Q: What is the target, and where does the binder sit?

A: It is ribonuclease VapC from unclassified Anaerolineae, possibly just one domain of it. The site is mostly helical and mixes leucines with charged side chains. All structures and binding effects here are predictions from assessing modelled interfaces, not measurements.

Q: The target sequence is: MIEQFVLDAWALLALLQAEEPAASRVRELLLEGERDQVKLLLSIINLGEVYYRVGKRSDRADATDALEKIRHLKLTIVPASDEMVMAAADLKLEYAISYADAFAVALADRTGAILVSGDPELGQLHGRIEIERLRRDE

The starting 68-residue minibinder is: MEEKRREFREAMREAAESSGFGYSPEQVDAMLEAMAAVDDETFEHLYARLGDPEAQRRYLVLFDFLAR

Folding the sequences together gives this model.
């Protein structure tokens, strides 16, 4: 079994905006995925989050472009099954995190993957899942 | 190895120009330069899938990000 990583909206937005050093780390992971050295996962909920965050910051055309590009990357986009929805909801009972973040955490939890994110809210999950924290320059 | 890399570059330039992603000539050149910079082991992995149009489109997006 190769190592698995979950990307969330924070990681993808850093990539799209070329925000360093986070963007460089995400690019490294994408290249490793292309070489079949790692497997990259993304919840469909977090893909949707990227869409609306780009759309609100810019416009619908830019959001659609971002979505199309992300769908071309070598990422396994995981659907929001009943099981994933209930797992995310259960996490909301235990942690003060957004529902979108709960899907990323639930995906990492069920797959044993490392969650890759710079979202400070996820610090609460230390010890529950493995998190690789991304940073960006101020 | 030189022949494979030349074949790869030519195929990927054509793919970029026909992709519909709207890459400028400058963007295509930067992407091709980034592709040319990968080591031989990485290149062989990419080359093995060169005949797959889905892989070609994936490479365009990947190397656009890598060239930035």
């Amino acid at each position: 079994m190769i190592e698995q990583f979950v990307l969330d909206a924070w990681a993808l937005l850093a990539l799209l905006q070329a925000e360093e050093p986070a963007a460089s780390r995400v690019r490294e992971l994408l290249l490793e995925g292309e070489r079949d050295q790692v497997k990259l996962l993304l919840s469909i909920i977090n893909l949707g989050e990227v869409y609306y965050r780009v759309g609100k910051r810019s416009d619908r055309a830019d959001a659609t472009d971002a979505l199309e590009k992300i769908r071309h990357l070598k990422l396994t986009i995981v659907p929001a099954s009943d099981e994933m929805v209930m797992a995310a909801a259960d996490l909301k009972l235990e942690y003060a995190i957004s529902y979108a973040d709960a899907f990323a955490v639930a995906l990492a939890d069920r797959t044993g993957a490392i969650l890759v994110s710079g979202d400070p809210e996820l610090g609460q999950l230390h010890g529950r899942i493995e998190i690789e924290r991304l940073r960006r320059d101020e | 190895m030189e022949e494979k890399r030349r074949e790869f570059r030519e195929a990927m330039r054509e793919a970029a120009e026909s992709s519909g992603f709207g890459y400028s000539p400058e963007q295509v050149d930067a992407m091709l330069e980034a592709m040319a910079a990968v080591d031989d082991e990485t290149f062989e992995h990419l080359y093995a899938r060169l005949g797959d149009p889905e892989a070609q489109r994936r490479y365009l997006v990947l190397f656009d990000f890598l060239a930035r």

The first candidate changes the binder's arginine 49 to histidine and leucine 66 to lysine. What happens?

A: In the parent sequence, meaning the best so far, Arg49 on helix 3 forms a salt bridge with target Asp36, and Leu66 on helix 4 rests against target Arg27. Predicted affinity decreases sharply. His49 has no lasting contact, and Lys66 meets target Gln17 instead. Losing either the bridge or the nonpolar side chain could be responsible.

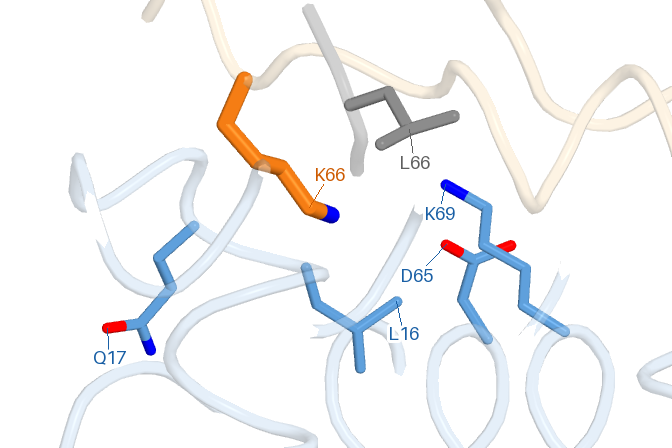
Leucine 66 to lysine near target Leu16, Gln17, Asp65 and Lys69, with the old binder overlaid on the new pose, the old side chain gray, the new orange and target residues blue. These views use one predicted model apiece and draw its polar contacts as dashes; the text goes by what most predictions agree on, which may be fewer bonds.

Q: What about histidine 45 to tyrosine?

A: His45, on helix 3, lies against target Arg35. The modelled interaction gets stronger, and this becomes the parent sequence. Tyr45 keeps that contact and hydrogen bonds to the target's Arg35 backbone and Asp36. Its longer reach probably helps, even though binder Arg49 loses its salt bridge.

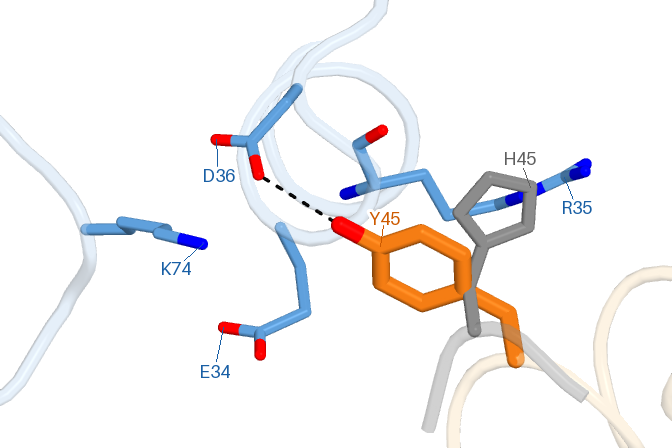
Histidine 45 to tyrosine, with target Glu34, Arg35, Asp36 and Lys74.

Q: And arginine 57 to glutamine?

A: Arg57, on helix 4, hydrogen bonds to target His72. The predicted effect is positive, so the substitution is carried forward. Gln57 only grazes His72, and the contacts do not explain the gain.

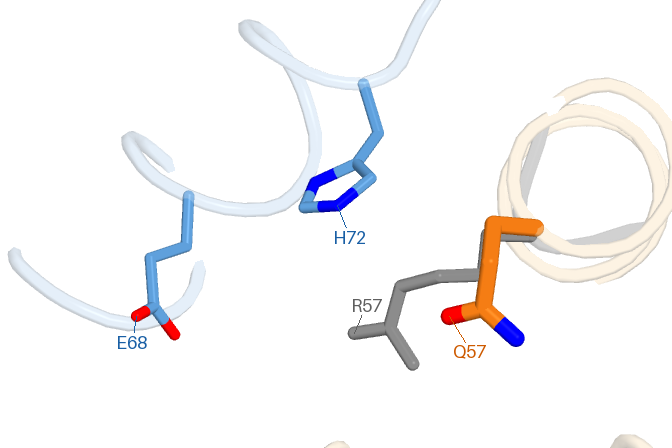
Arginine 57 to glutamine, with target Glu68 and His72.

Q: How does glutamate 41 to phenylalanine fare with arginine 58 to glutamate?

A: Glu41, on helix 3, forms a salt bridge with target Arg35. Arg58, on helix 4, forms one with target Glu34 and touches target Lys74. The candidate is inferior by the score. Phe41 leans on Arg35 without pairing its charge, and Glu58 puts a negative charge near Glu34. Both bridges go, and Tyr45 loses hydrogen bonds, so the blame cannot be divided.

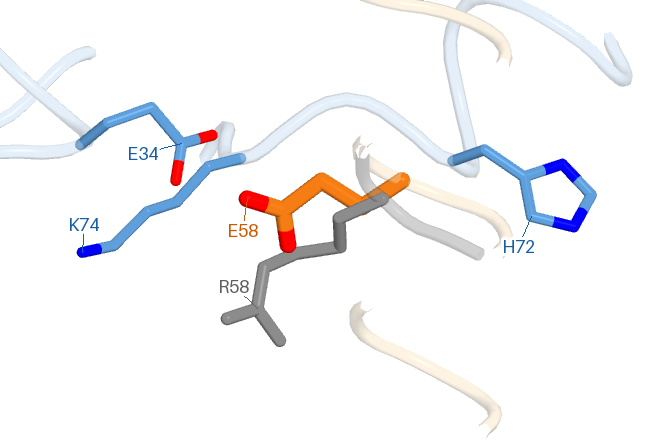
Arginine 58 to glutamate, with target Glu34, His72 and Lys74.

Q: What follows from glycine 20 to alanine and tyrosine 59 to phenylalanine?

A: Gly20, in a loop, has no persistent target contact, while Tyr59 on helix 4 touches target Glu34. Predicted affinity increases, and both join the parent sequence. Ala20 stays off the target, Phe59 keeps its contact, and Tyr45 moves its hydrogen bonds to Glu34. Alanine may steady the loop, or dropping the hydroxyl may make room for Tyr45.

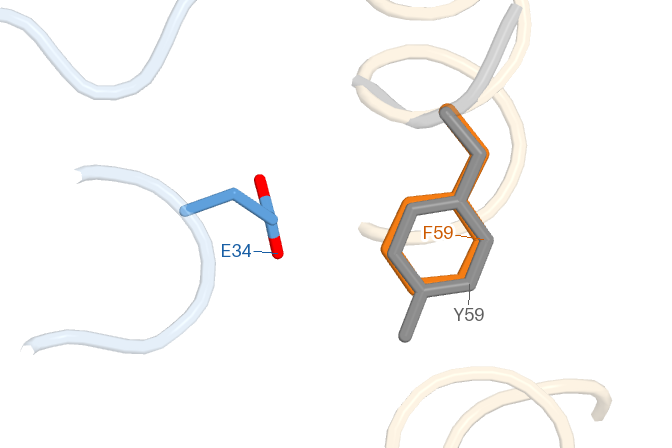
Tyrosine 59 to phenylalanine, with target Glu34.

Q: Suppose we change phenylalanine 59 to tryptophan and valine 61 to arginine?

A: Phe59 touches target Glu34, and Val61 on helix 4 nestles among target Lys69, His72 and Leu73. The modelled interaction gets much weaker. Trp59 hydrogen bonds to Glu34 while Tyr45 loses its bonds there, and Arg61 brings positive charge close to Lys69. Competition for Glu34 and repulsion are both plausible causes.

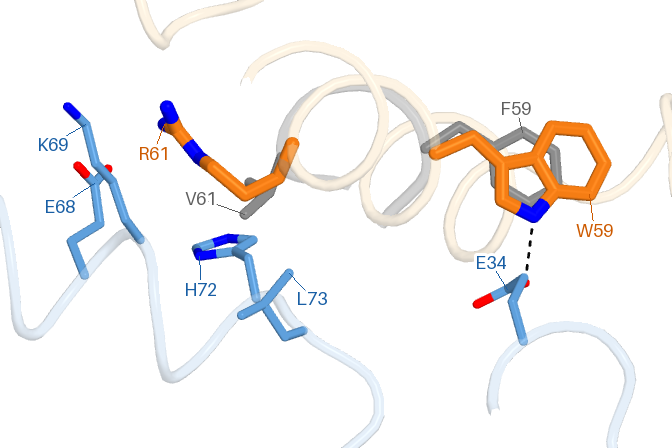
Valine 61 to arginine and phenylalanine 59 to tryptophan, with target Glu34, Glu68, Lys69, His72 and Leu73.

Q: What about phenylalanine 21 to tyrosine with arginine 68 to lysine?

A: From a loop, Phe21 covers target Glu68, Lys69 and His72. The binder's terminal Arg68 hydrogen bonds through its backbone to target Arg27. The predicted effect is strongly negative. Tyr21 retains only Lys69, and Lys68 hardly reaches Arg27. The added hydroxyl may displace the ring, though either substitution could matter.

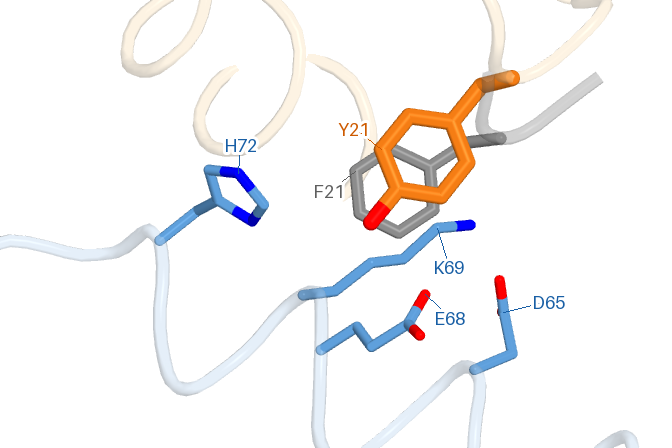
Phenylalanine 21 to tyrosine, with target Asp65, Glu68, Lys69 and His72.

Q: And glutamine 57 to asparagine with leucine 62 to tyrosine?

A: Gln57 brushes target His72, while Leu62 on helix 4 fits against target Leu30, Leu31 and Glu34. This candidate is far inferior by the score. Asn57 still brushes His72, and Tyr62 keeps the leucines but loses Glu34. A large ring with a polar tip may fit this patch poorly, although its effect is not isolated.

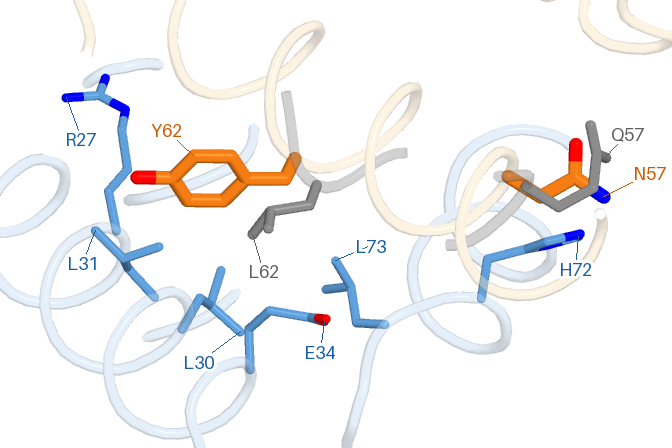
Leucine 62 to tyrosine and glutamine 57 to asparagine, with target Arg27, Leu30, Leu31, Glu34, His72 and Leu73.

Q: What does alanine 15 to valine do?

A: Ala15, on helix 1, makes no regular contact with the target. Predicted affinity is essentially unchanged, and the parent sequence stays. Val15 makes none either, which probably explains the indifference.

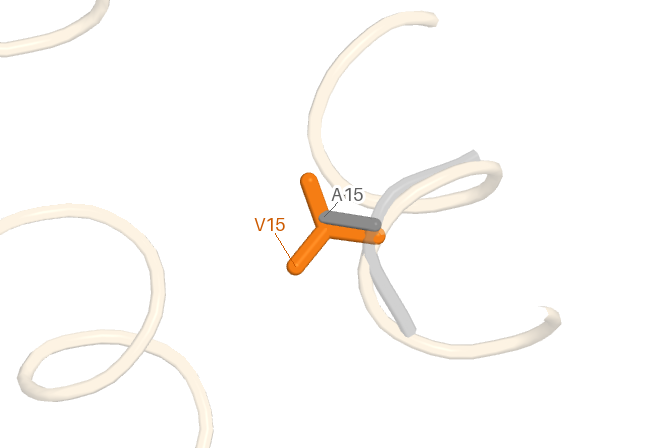
Alanine 15 to valine, with no target residue near enough to draw.

Q: How about valine 61 to glutamine and aspartate 64 to glutamate?

A: Val61 touches target Lys69, His72 and Leu73, and Asp64 on helix 4 forms a salt bridge with that lysine. The modelled interaction gets weaker. Gln61 loses Leu73, and Glu64 scarcely meets Lys69. Polar glutamine may suit the leucine less well, and the longer acid may be misplaced for the bridge.

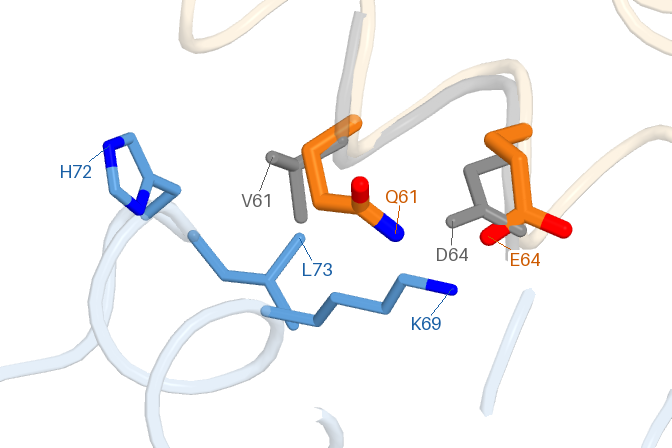
Valine 61 to glutamine and aspartate 64 to glutamate, with target Lys69, His72 and Leu73.

Q: And leucine 62 to arginine?

A: Leu62 sits against target Leu30, Leu31 and Glu34. Predicted affinity decreases steeply. Of these, Arg62 keeps only Leu31, forming no bridge with Glu34, and Tyr45 loses hydrogen bonds to target Glu34 and Lys74. Together with the tyrosine candidate, this suggests the patch prefers a compact nonpolar side chain.

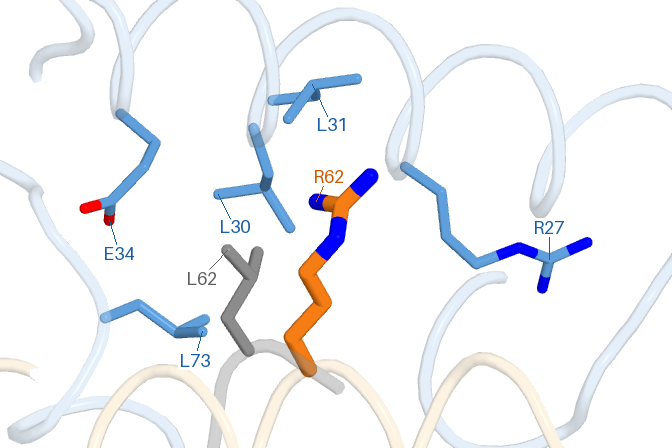
Leucine 62 to arginine, with target Arg27, Leu30, Leu31, Glu34 and Leu73.

Q: What happens with phenylalanine 21 to lysine?

A: Phe21 spans target Glu68, Lys69 and His72. The predicted effect is large and negative. Lys21 gains a salt bridge with Glu68 but gives up the ring's packing. An exposed charge pair, competing with water, is probably a poor trade for that broad nonpolar contact.

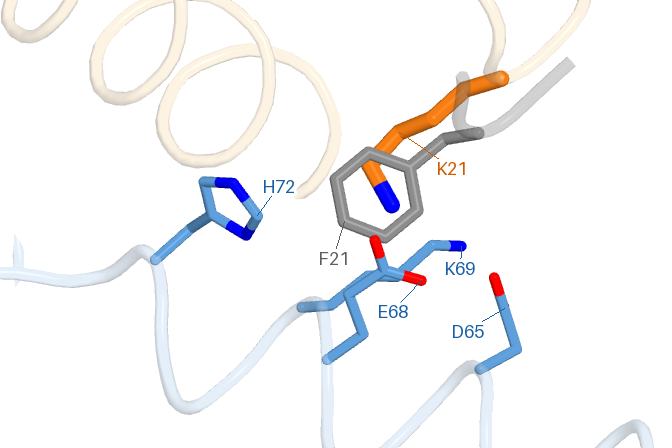
Phenylalanine 21 to lysine, with target Asp65, Glu68, Lys69 and His72.

Q: And with arginine 58 to tryptophan?

A: Arg58 pairs with target Glu34 and lies along target Leu73 and Lys74. The modelled interaction becomes far weaker. Trp58 only skims target Glu34 and His72, and Tyr45 loses its bonds to Glu34 and Lys74. The rigid, neutral ring apparently cannot replace arginine's reach and charge.

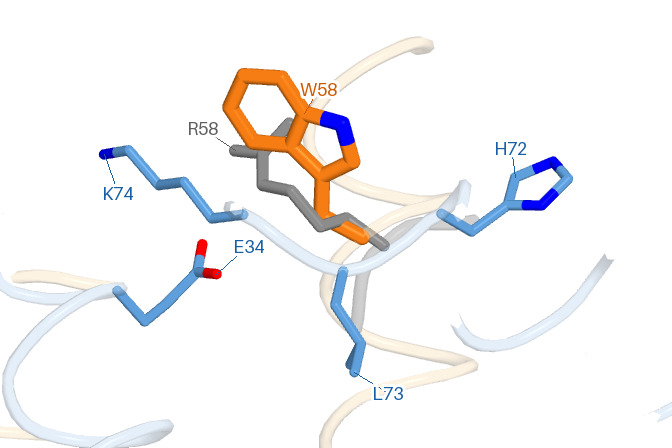
Arginine 58 to tryptophan, with target Glu34, His72, Leu73 and Lys74.

Q: What about glutamine 57 to arginine with phenylalanine 65 to alanine?

A: Gln57 is marginally in touch with target His72. Phe65, on helix 4, lodges against target Leu15, Leu16, Lys69 and Leu73. Predicted affinity decreases greatly. Arg57 stays marginal, while Ala65 keeps only Leu15 and adds a backbone hydrogen bond to target Arg27. Vacating the leucine patch is the likely main cost, though restoring Arg57 also undoes an earlier gain.

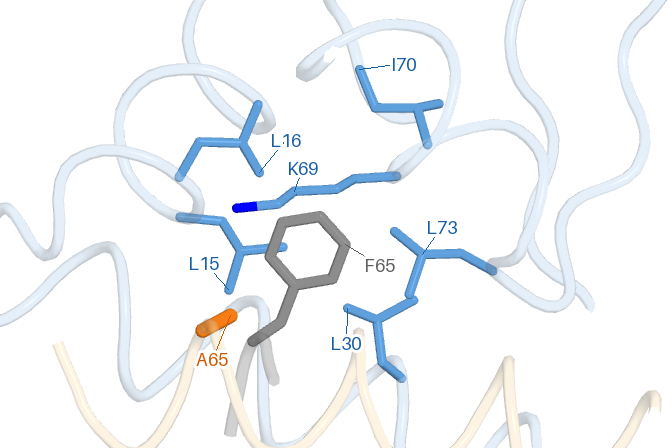
Phenylalanine 65 to alanine, with target Leu15, Leu16, Leu30, Lys69, Ile70 and Leu73.

Q: How do phenylalanine 59 to leucine and valine 61 to threonine fare?

A: Phe59 meets target Glu34, and Val61 meets target Lys69, His72 and Leu73. By the score, the candidate is greatly inferior. Both new residues keep those partners, so their own contacts do not explain it. Tyr45, however, loses bonds to target Glu34 and Lys74, and threonine's hydroxyl may be unfavorable beside Leu73.

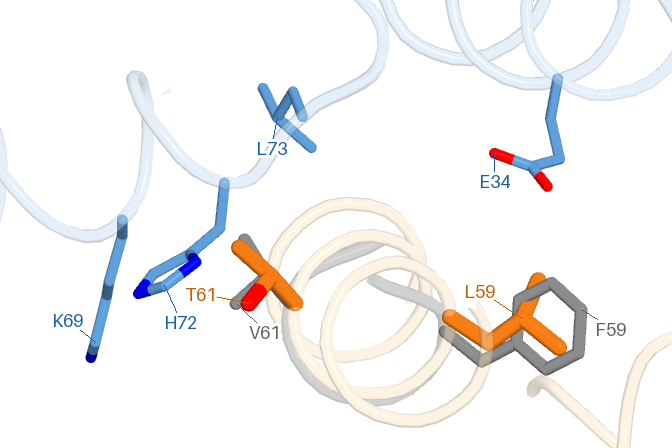
Valine 61 to threonine and phenylalanine 59 to leucine, with target Glu34, Lys69, His72 and Leu73.

Q: And phenylalanine 59 to tyrosine with arginine 68 to glycine?

A: Phe59 rests on target Glu34. Arg68 makes its backbone bond to target Arg27 and sits near the like-charged target Lys69. The predicted effect is negative. Gly68 keeps the bond and sheds the charge. Tyr59 still touches Glu34, but Tyr45 switches back to target Asp36. This suggests the hydroxyl at 59 disturbs Tyr45, though glycine may contribute.

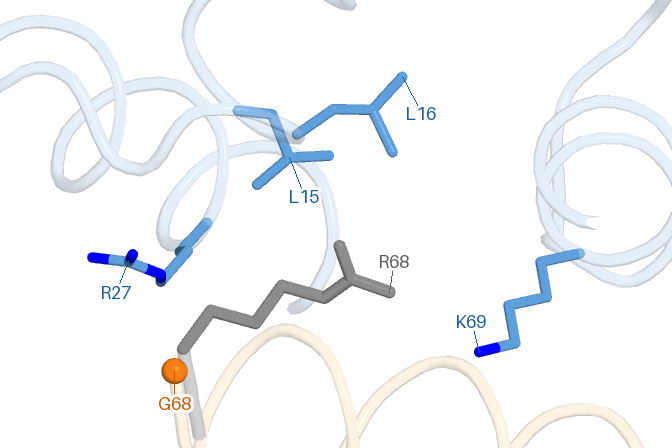
Arginine 68 to glycine, with target Leu15, Leu16, Arg27 and Lys69.

Q: What comes of arginine 58 to lysine and phenylalanine 59 to asparagine?

A: Both old residues touch target Glu34, Arg58 through a salt bridge. Predicted affinity decreases. Lys58 touches target His72 instead, Asn59 has no stable contact, and Tyr45 loses its bonds to Glu34. Keeping a positive charge seems insufficient to hold this cluster together, at least without the neighboring ring.

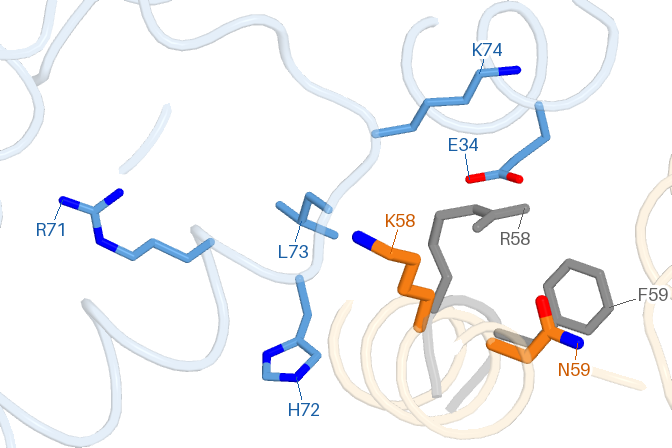
Arginine 58 to lysine and phenylalanine 59 to asparagine, with target Glu34, Arg71, His72, Leu73 and Lys74.

Q: And tyrosine 23 to aspartate?

A: Tyr23, in a loop, lies against target Lys69. The modelled interaction gets considerably weaker. Despite its complementary charge, Asp23 finds no lasting partner, and binder Phe21, Leu62 and Leu66 also lose contacts. The ring probably helps seat the binder in a way the short acid cannot.

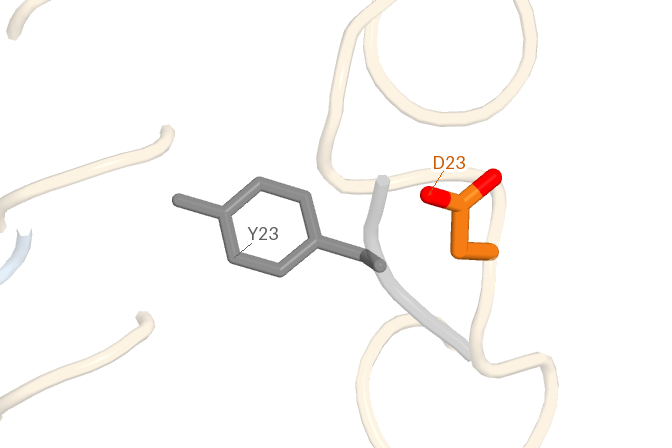
Tyrosine 23 to aspartate, with the old binder overlaid on the new pose and no target residue near enough to draw.

Q: Which design is best overall?

A: It carries glycine 20 to alanine, histidine 45 to tyrosine, arginine 57 to glutamine and tyrosine 59 to phenylalanine. It is far superior to the start by the score, and its interface is predicted with confidence.

Its sequence is: MEEKRREFREAMREAAESSAFGYSPEQVDAMLEAMAAVDDETFEYLYARLGDPEAQQRFLVLFDFLAR

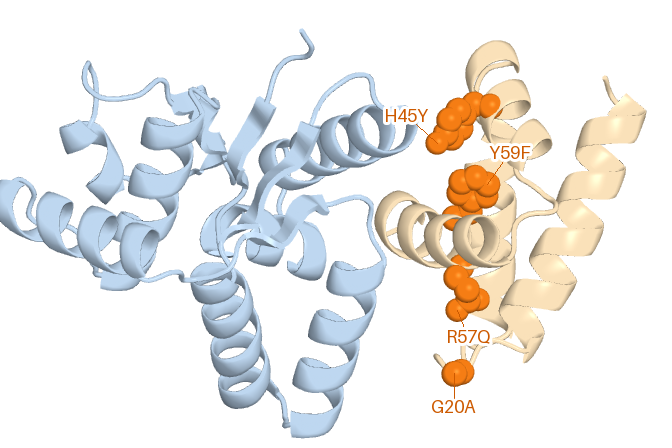
The final complex, with the target pale blue, the binder pale orange and the side chains that differ from the start as orange spheres.

Q: What does this target want from a binder?

A: The predictions favor a nonpolar face on helix 4, with Val61, Leu62, Phe65 and Leu66 covering the target's leucines, and the loop rings Phe21 and Tyr23 against target Lys69. Around target Glu34, they favor Arg58 for a salt bridge, Tyr45 for hydrogen bonds and Phe59 for packing. At the edges, they favor keeping Glu41 and Asp64 paired with target Arg35 and Lys69, and glutamine over arginine at 57. Several of these preferences rest on paired substitutions and are less certain.

The predictions argue against putting charged or polar groups on the leucine patch, shrinking Phe65, trading the loop rings for charges, and disturbing the cluster around target Glu34.